# Designing a minibinder against FliW

The target is the flagellar assembly factor FliW from Leptospiraceae.

Target sequence: MSVTIHTKPFGTIQVDSKQILKFPQGLLGFEEFDEYALIEESAESPFKWLQSTKESGLAFIVIQPELFMNQYKPAISDEELHDIGLTSWKDGIIFLIVTIPHDNPKGMTANLQGPIILNGKEGKGKQCISRDENHSIRKNIIESMEEMSSEKV

Starting binder sequence: MKYVYIYVVFKFGGSGSEYERELIYAILYMLFLLDGEEKEKAKKLLKQAKEILEKLEKEETDDEDEKEFIEFAKNVISIIEEELQ

Structure prediction before any mutation:
Amino acid sequence: MSVTIHTKPFGTIQVDSKQILKFPQGLLGFEEFDEYALIEESAESPFKWLQSTKESGLAFIVIQPELFMNQYKPAISDEELHDIGLTSWKDGIIFLIVTIPHDNPKGMTANLQGPIILNGKEGKGKQCISRDENHSIRKNIIESMEEMSSEKV
Amino acid sequence: MKYVYIYVVFKFGGSGSEYERELIYAILYMLFLLDGEEKEKAKKLLKQAKEILEKLEKEETDDEDEKEFIEFAKNVISIIEEELQ
């Protein structure tokens, strides 16, 4: 079924109700906003928008880790995921928030330390904190893609 | 803190919000395509991005975040254009 949402970057649009995701604890730094629409502008692009349905001017750019790096295994406990109906992150969908530096656009990064884990079946999500010390909040996406290509020996 | 959220979270408040969104998408996708060596697709997006930037500039926003984004977009488009030469 379609749901009408009001957004500044997309205007007033209708989205499928399955695109609406509940975040019981919100996102880090934005805990008061507990509902987002996952919007895809193109099936060919790796980037998606995570648009707040409660604050029309608030949105994030997200990317799935497999689109720019070989393996991403967040160091999070299964117990953390029970409130969104998952028993393991392996059963969920992972999105990483993208940051664009002002003075170096090729320096766009993904936050490996703060993955968003989605339960696609229940339409619930949570931002977790990975305990892996190698998971940077600013993992360079372009460099990671180059590393992935060079590993094709 | 606010600077981190400008580049991590997009706060759309100005009259050019739809153009700003389209331009952000085009820029990110072009950078992704350039690394994947899909240059012809990136050239098509570059043309579209330049048209969107012109429209956004005509909005003459007084939103400081939009002004900062316009300067960022000009810089990125110039870099991408040089790499596609």
């Amino acid at each position: 079924m379609s749901v009408t949402i009001h957004t500044k970057p997309f205007g007033t649009i209708q989205v499928d109700s399955k695109q609406i995701l509940k975040f019981p604890q919100g996102l880090l730094g934005f805990e008061e906003f507990d509902e987002y629409a996952l919007i895809e502008e193109s099936a060919e692009s790796p980037f998606k928008w995570l648009q707040s349905t409660k604050e029309s001017g608030l949105a994030f750019i997200v990317i799935q880790p497999e689109l720019f790096m070989n393996q991403y295994k967040p160091a999070i406990s299964d117990e953390e995921l029970h409130d969104i109906g998952l028993t393991s992150w392996k059963d969920g969908i992972i999105f990483l928030i993208v940051t664009i530096p002002h003075d170096n656009p090729k320096g766009m990064t993904a936050n490996l330390q703060g993955p968003i884990i989605l339960n696609g079946k229940e339409g619930k999500g949570k931002q977790c904190i990975s305990r892996d010390e190698n998971h940077s909040i600013r993992k360079n996406i372009i460099e990671s893609m180059e590393e992935m290509s060079s590993e094709k020996v | 803190m606010k600077y981190v959220y400008i580049y991590v979270v997009f706060k759309f408040g100005g009259s050019g919000s739809e153009y700003e969104r389209e331009l952000i998408y085009a820029i990110l996708y072009m950078l992704f395509l350039l690394d994947g060596e899909e240059k012809e697709k990136a050239k098509k997006l570059l043309k579209q991005a330049k048209e969107i930037l012109e429209k956004l500039e005509k909005e003459e926003t007084d939103d400081e975040d939009e002004k900062e984004f316009i300067e960022f977009a000009k810089n990125v488009i110039s870099i991408i254009e040089e790499e596609l030469q």

All structures here are computer models, and every effect on binding is predicted by scoring them rather than measured.

## Along the binder's first helix

The first design puts phenylalanine in place of the binder's Tyr25, arginine in place of Leu28 and tyrosine in place of Phe32. It is a far poorer predicted binder than the starting design, which remains the reference, and yields no reliable model of the complex. In the reference, Leu28 lies against the target's Phe47, Ile61 and Ile100. Burying a charge among these nonpolar groups is plausibly costly, although the three substitutions cannot be separated.

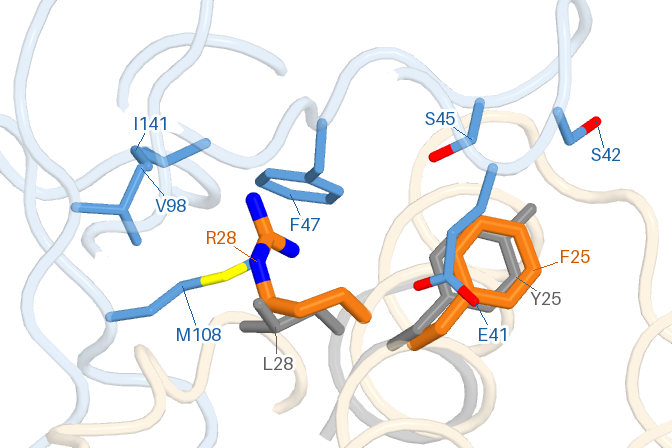
Phenylalanine in place of Tyr25 and arginine in place of Leu28, laid onto the earlier pose near target Glu41, Phe47 and Met108, with old side chains gray, new ones orange and target residues blue. The close-ups each come from a single predicted structure, whose polar contacts are dashed; the description keeps to bonds found in a majority of the models.

With glutamate in place of Asp35, predicted affinity is higher, and this design becomes the reference. Both side chains touch the target's Ile142 and Met145, but glutamate also reaches Glu146, and binder Leu28 gains contact with target Met108. The extra methylene probably improves the fit against this target helix, even though a negative charge stays near Glu146.

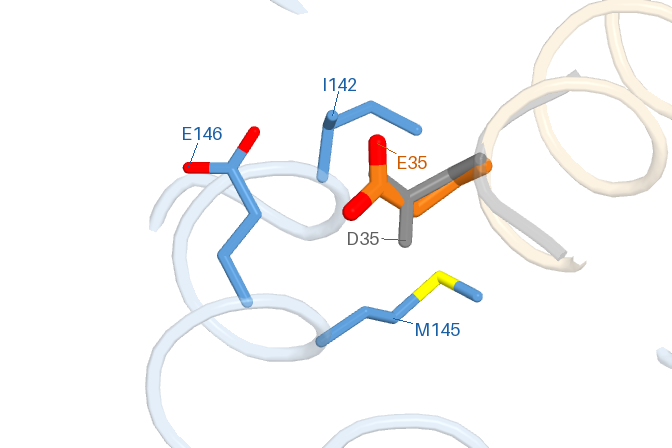
Glutamate in place of Asp35, beside target Ile142, Met145 and Glu146.

Glycine in place of Leu28 is disfavored by the calculation and is dropped. Leucine fills the space among target Phe47, Ile61, Ile100 and Met108, whereas glycine only grazes part of that surface. Binder Ile24 picks up contact with Ile61, but this apparently cannot replace the lost hydrophobic burial. Glycine also tends to destabilize helices.

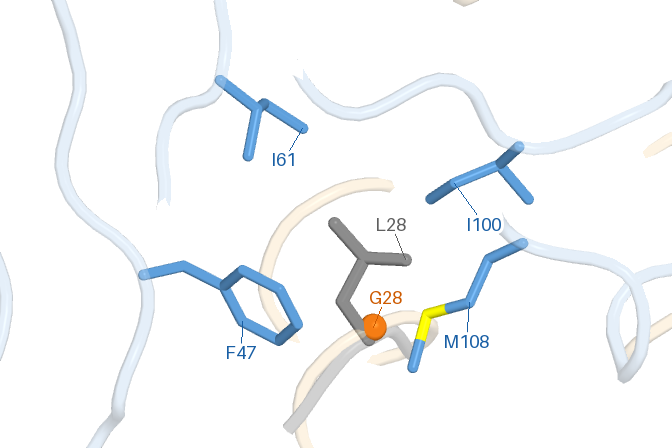
Glycine in place of Leu28, with target Phe47, Ile61, Ile100 and Met108.

The next design has tyrosine in place of the binder's Phe10, methionine in place of Leu28 and threonine in place of Glu35. It is inferior by the score, so the reference stands. Tyr10 makes a backbone hydrogen bond to target Ala59, Met28 trades target Met108 for Val98, and the shorter Thr35 no longer reaches Glu146. These modest shifts do not reveal which substitution is responsible.

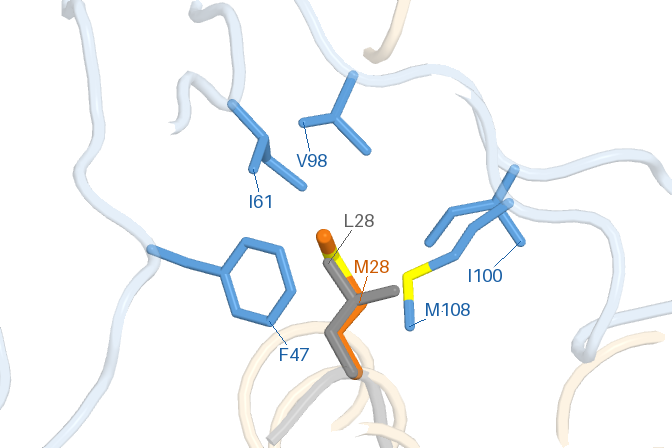
Methionine in place of Leu28, among target Phe47, Ile61, Val98, Ile100 and Met108.

## Binder position 21 and other sites on the helix

Histidine in place of Arg21 gives a much lower predicted affinity and is discarded. In the reference, arginine forms a salt bridge with target Glu41, donates a hydrogen bond to the backbone of Pro9, and rests against the target's Pro9, Phe10 and Trp49. Histidine, shorter and mostly neutral, probably cannot do all of this, and the variant has no dependable binding arrangement.

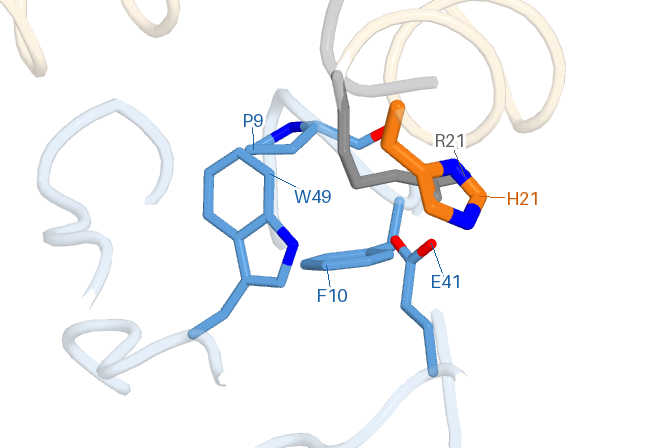
Histidine in place of Arg21, near target Pro9, Phe10, Glu41 and Trp49.

Combining isoleucine in place of the binder's Phe10, histidine in place of Arg21 and lysine in place of Glu35 is strongly disfavored by the calculation. The reference is unchanged, and again the complex cannot be modelled with confidence. Since His21 alone has that effect, the design says little about Ile10, or about whether Lys35 could pair with target Glu146.

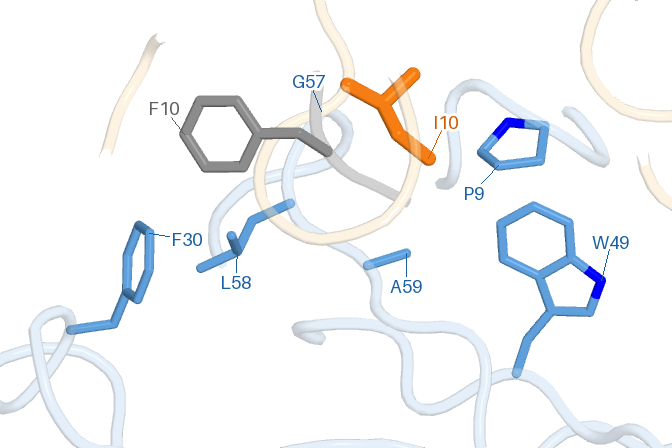
Isoleucine in place of binder Phe10, near target Trp49, Gly57, Leu58 and Ala59.

A design with tryptophan in place of Met1, asparagine in place of Leu28 and tryptophan in place of Phe32 is far inferior by the score and is set aside. Its position on the target is uncertain. In the reference, Met1 touches the target's Leu28, and Phe32 meets target Pro46, Phe47 and Met145. Polar asparagine at the hydrophobic site of binder Leu28 is a reasonable suspect, but neither it nor the tryptophans are tested alone.

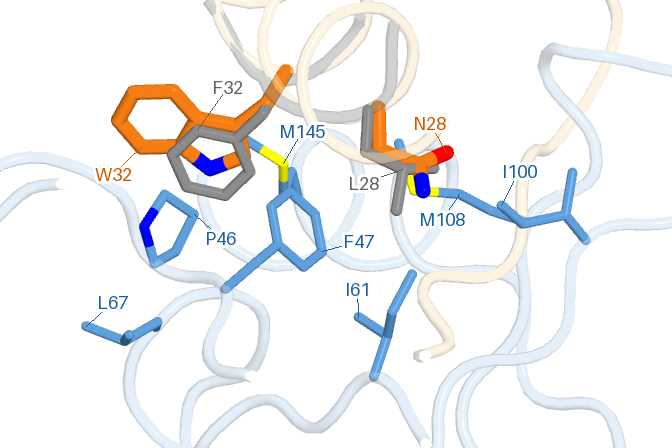
Tryptophan in place of Phe32 and asparagine in place of Leu28, laid onto the earlier pose near target Pro46, Phe47, Ile61 and Met145.

Glutamate in place of Arg21 makes a much poorer predicted binder and is not kept. No credible complex emerges. The charge reversal would replace attraction to target Glu41 with repulsion and remove the hydrogen-bond donor for the Pro9 backbone.

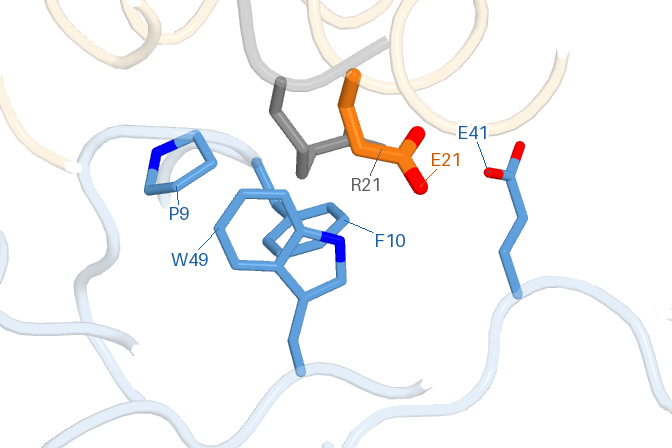
Glutamate in place of Arg21, with target Pro9, Phe10, Glu41 and Trp49.

With methionine in place of Arg21, predicted affinity is also far lower, and the reference holds. Methionine resembles the long nonpolar stem of arginine, yet the model finds no settled way to dock it. Taken with histidine and glutamate, this suggests that covering the target's Phe10 and Trp49 is insufficient and that the charged, hydrogen-bonding tip matters.

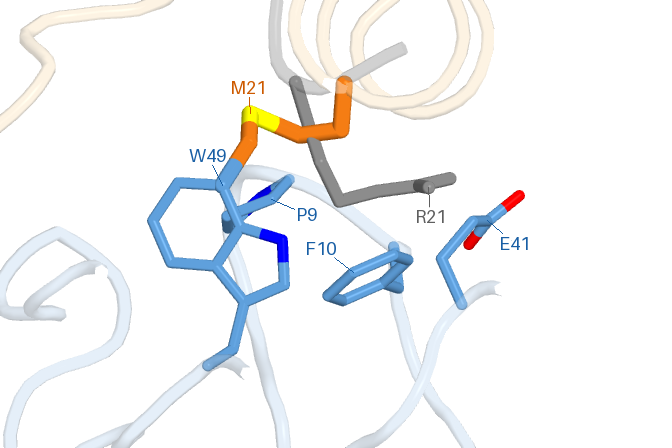
Methionine in place of Arg21, beside target Pro9, Phe10, Glu41 and Trp49.

Serine in place of Arg21, tryptophan in place of Glu35 and tryptophan in place of Val76 together are heavily disfavored by the calculation, and none is retained. Without a trustworthy complex, the effects of added bulk near target Met145 and Pro105 are unknown. Losing arginine could account for the result by itself, since serine has neither its reach nor its charge.

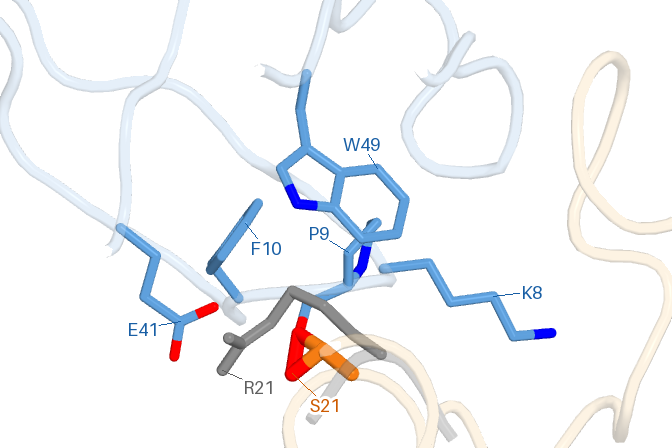
Serine in place of Arg21, near target Lys8, Pro9, Phe10, Glu41 and Trp49.

## The target's Ser45 loop and the binder's N-terminal segment

Threonine in place of Tyr29 makes a far better predicted binder, which becomes the reference. Tyrosine lies along target Ser45 and Pro46 and hydrogen-bonds to the backbone of Glu44, while threonine touches Ser45 and hydrogen-bonds to it. Binder Tyr25 now forms hydrogen bonds to the backbone of target Ser42 and Phe47, and Ile24 reaches target Ile100. The smaller side chain seems to let the helix settle more closely against this loop.

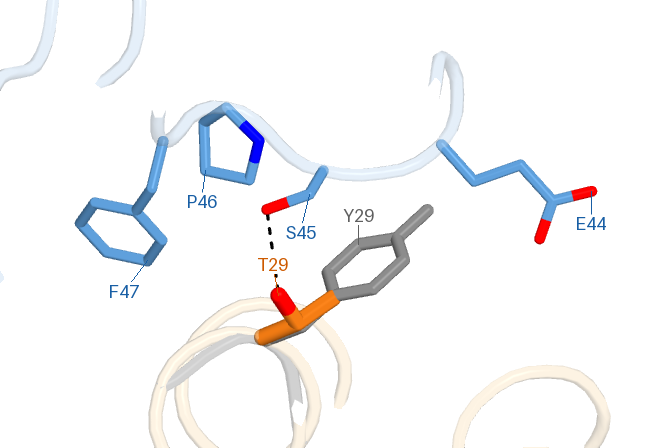
Threonine in place of Tyr29, beside target Glu44, Ser45, Pro46 and Phe47.

Glycine in place of Lys2 leaves predicted affinity essentially unchanged and is not adopted. Neither residue has a persistent contact with the target. Elsewhere, binder Val9 gains target Leu58 while Phe12 loses some contact with Gly57, with no evident net effect.

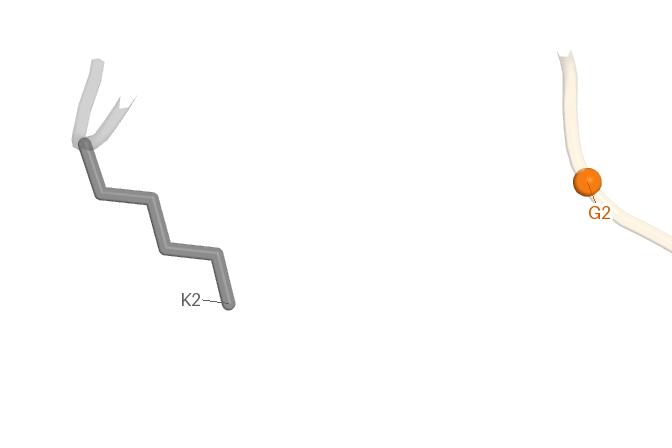
Glycine in place of Lys2, with the old binder laid onto the new pose and no target residue close enough to draw.

The following design carries histidine in place of Tyr7, glycine in place of Val8 and tryptophan in place of Phe32. It is superior by the score, and all three substitutions enter the reference. His7, like the tyrosine, only brushes the target's strands, and Gly8 gives up valine's firmer contact with Thr99. Trp32 keeps target Pro46 and Met145 and extends to Phe47, Ile63, Leu67 and Phe68.

Fuller occupation of this hydrophobic pocket is the likeliest explanation, though it is not isolated, and binder Tyr5 and Phe10 also gain contacts. The earlier result with Trp32, alongside Trp1 and Asn28, evidently did not rule out tryptophan here.

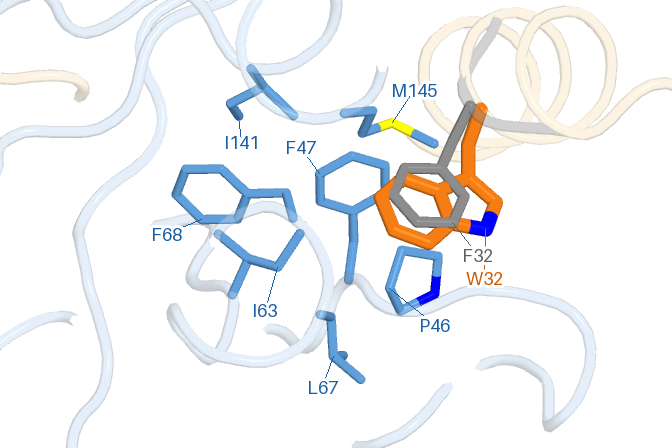
Tryptophan in place of Phe32, among target Pro46, Phe47, Ile63, Leu67, Phe68 and Met145.

## The target loops at Pro9 and Pro101

Isoleucine in place of Glu18 is about equal by the score, so glutamate stays. Glutamate touches the target's Pro9 and Phe10, and isoleucine only Phe10. A more hydrophobic side chain appears to offer little at this position.

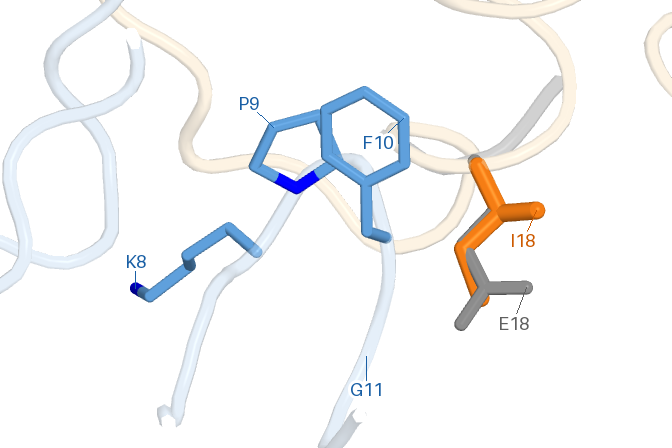
Isoleucine in place of Glu18, near target Lys8, Pro9, Phe10 and Gly11.

The calculation is similarly indifferent to tryptophan in place of Phe72, and the reference is retained. Both rings, on the binder's third helix, meet target Ile100 and His102, and tryptophan adds a hydrogen bond to the backbone of Pro101. The contacts do not explain why this brings no gain, although a new hydrogen bond often merely replaces one to water.

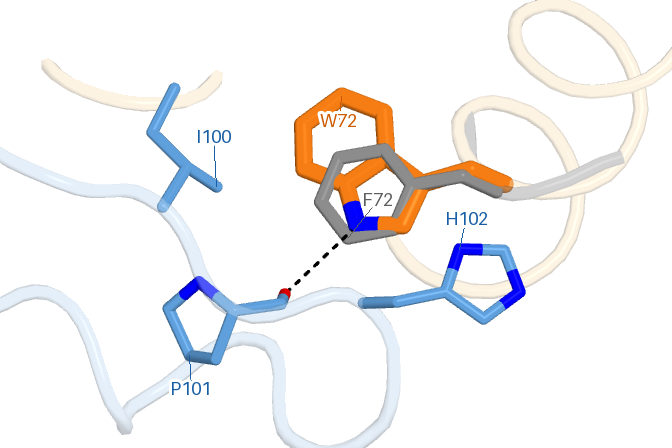
Tryptophan in place of Phe72, beside target Ile100, Pro101 and His102.

## Binder position 25 and the surface around Trp49

Predicted affinity is much lower with tryptophan in place of Phe12, glutamine in place of Ile24 and leucine in place of Tyr25. The design produces no convincing complex and is abandoned. In the reference, all three original residues touch target Trp49, and Phe12 also makes a backbone hydrogen bond to Gly57. Changing size and polarity together probably disrupts this cluster, but no single substitution can be blamed.

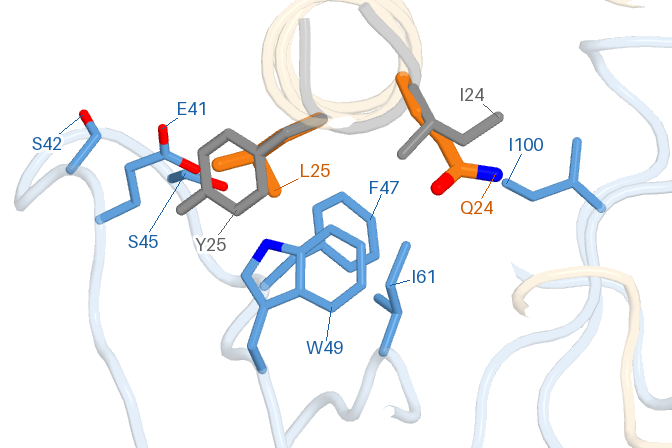
Leucine in place of Tyr25 and glutamine in place of Ile24, near target Glu41, Phe47, Trp49 and Ile61.

Tryptophan in place of Gly13, asparagine in place of Tyr25 and arginine in place of Leu33 give a far poorer predicted binder, which is not carried forward. Its binding mode is unresolved. Gly13 and Leu33 only skim target Lys8 and Glu44, respectively, whereas the Tyr25 ring covers Glu41, Ser45, Phe47 and Trp49. Loss of that ring may be the cause, though replacing a loop glycine could also strain the binder.

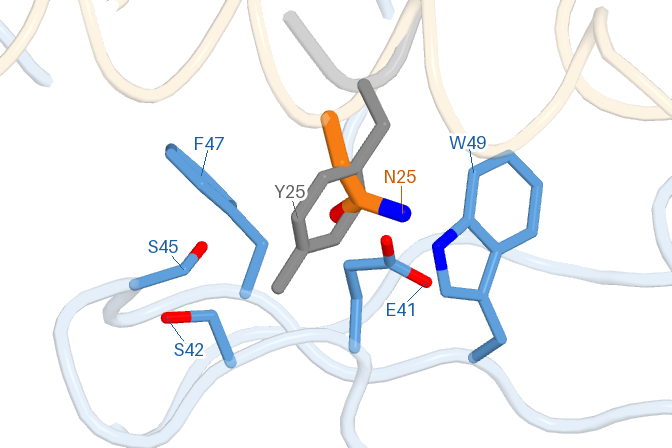
Asparagine in place of Tyr25, with target Glu41, Ser42, Ser45, Phe47 and Trp49.

A design with aspartate in place of Val4, phenylalanine in place of Tyr25 and phenylalanine in place of Leu31 is favored by the calculation and becomes the reference. Phe25 loses tyrosine's hydrogen bonds but covers the same target residues, suggesting that the ring matters more than the hydroxyl. Phe31 keeps target Pro105 and adds Lys106, while Asp4 comes only lightly against Phe30. Binder Ile27 gains target Pro105 as Ile79 loses it, and Leu28 leaves Met108. The credit cannot be divided among the three substitutions.

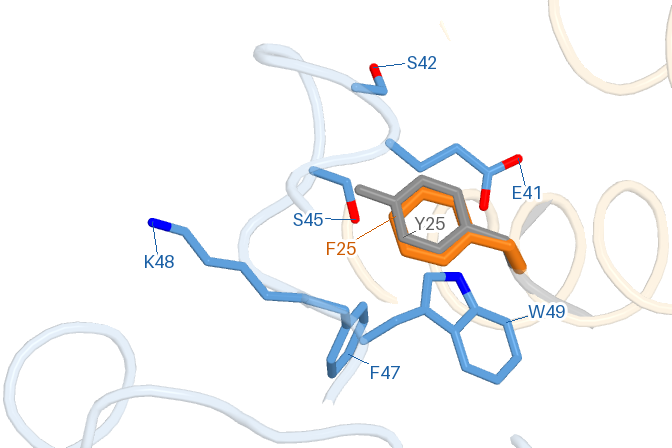
Phenylalanine in place of Tyr25, beside target Glu41, Ser45, Phe47 and Trp49.

## What FliW wants from a binder

This last design is the best overall and a far better predicted binder than the starting one. Its interface is modelled with confidence, and it carries forward Asp4, His7, Gly8, Phe25, Thr29, Phe31, Trp32 and Glu35.

Final binder sequence: MKYDYIHGVFKFGGSGSEYERELIFAILTMFWLLEGEEKEKAKKLLKQAKEILEKLEKEETDDEDEKEFIEFAKNVISIIEEELQ

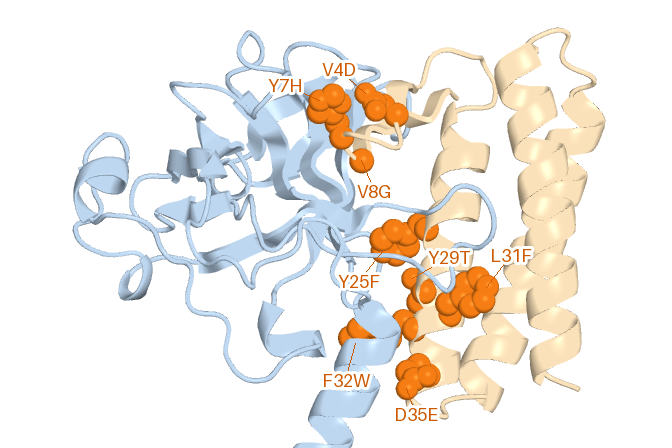
The whole final complex, with the target pale blue, the binder pale orange and side chains that differ from the start shown as orange spheres.

The predictions favor a largely hydrophobic first helix with well-placed polar groups. Single substitutions support arginine at binder position 21 to engage target Glu41 and Pro9, leucine at 28 against Phe47, Ile61 and Ile100, small polar threonine at 29 beside Ser45, and glutamate over aspartate at 35.

Combined substitutions suggest, less firmly, an aromatic ring at 25 against target Phe47 and Trp49, phenylalanine at 31 by Pro105, and tryptophan at 32 in the pocket lined by Ile63, Leu67, Phe68 and Met145. In the model, binder Phe10 and Phe12 complete the interface by covering Trp49 and making backbone hydrogen bonds to Ala59 and Gly57.

The predictions argue against replacing Arg21, removing the side chain at 28 or restoring bulky tyrosine at 29. More tentatively, they disfavor polar or charged residues at 24 and 28 and the loss of the ring at 25. The substitutions tried at positions 2, 18 and 72 make little predicted difference.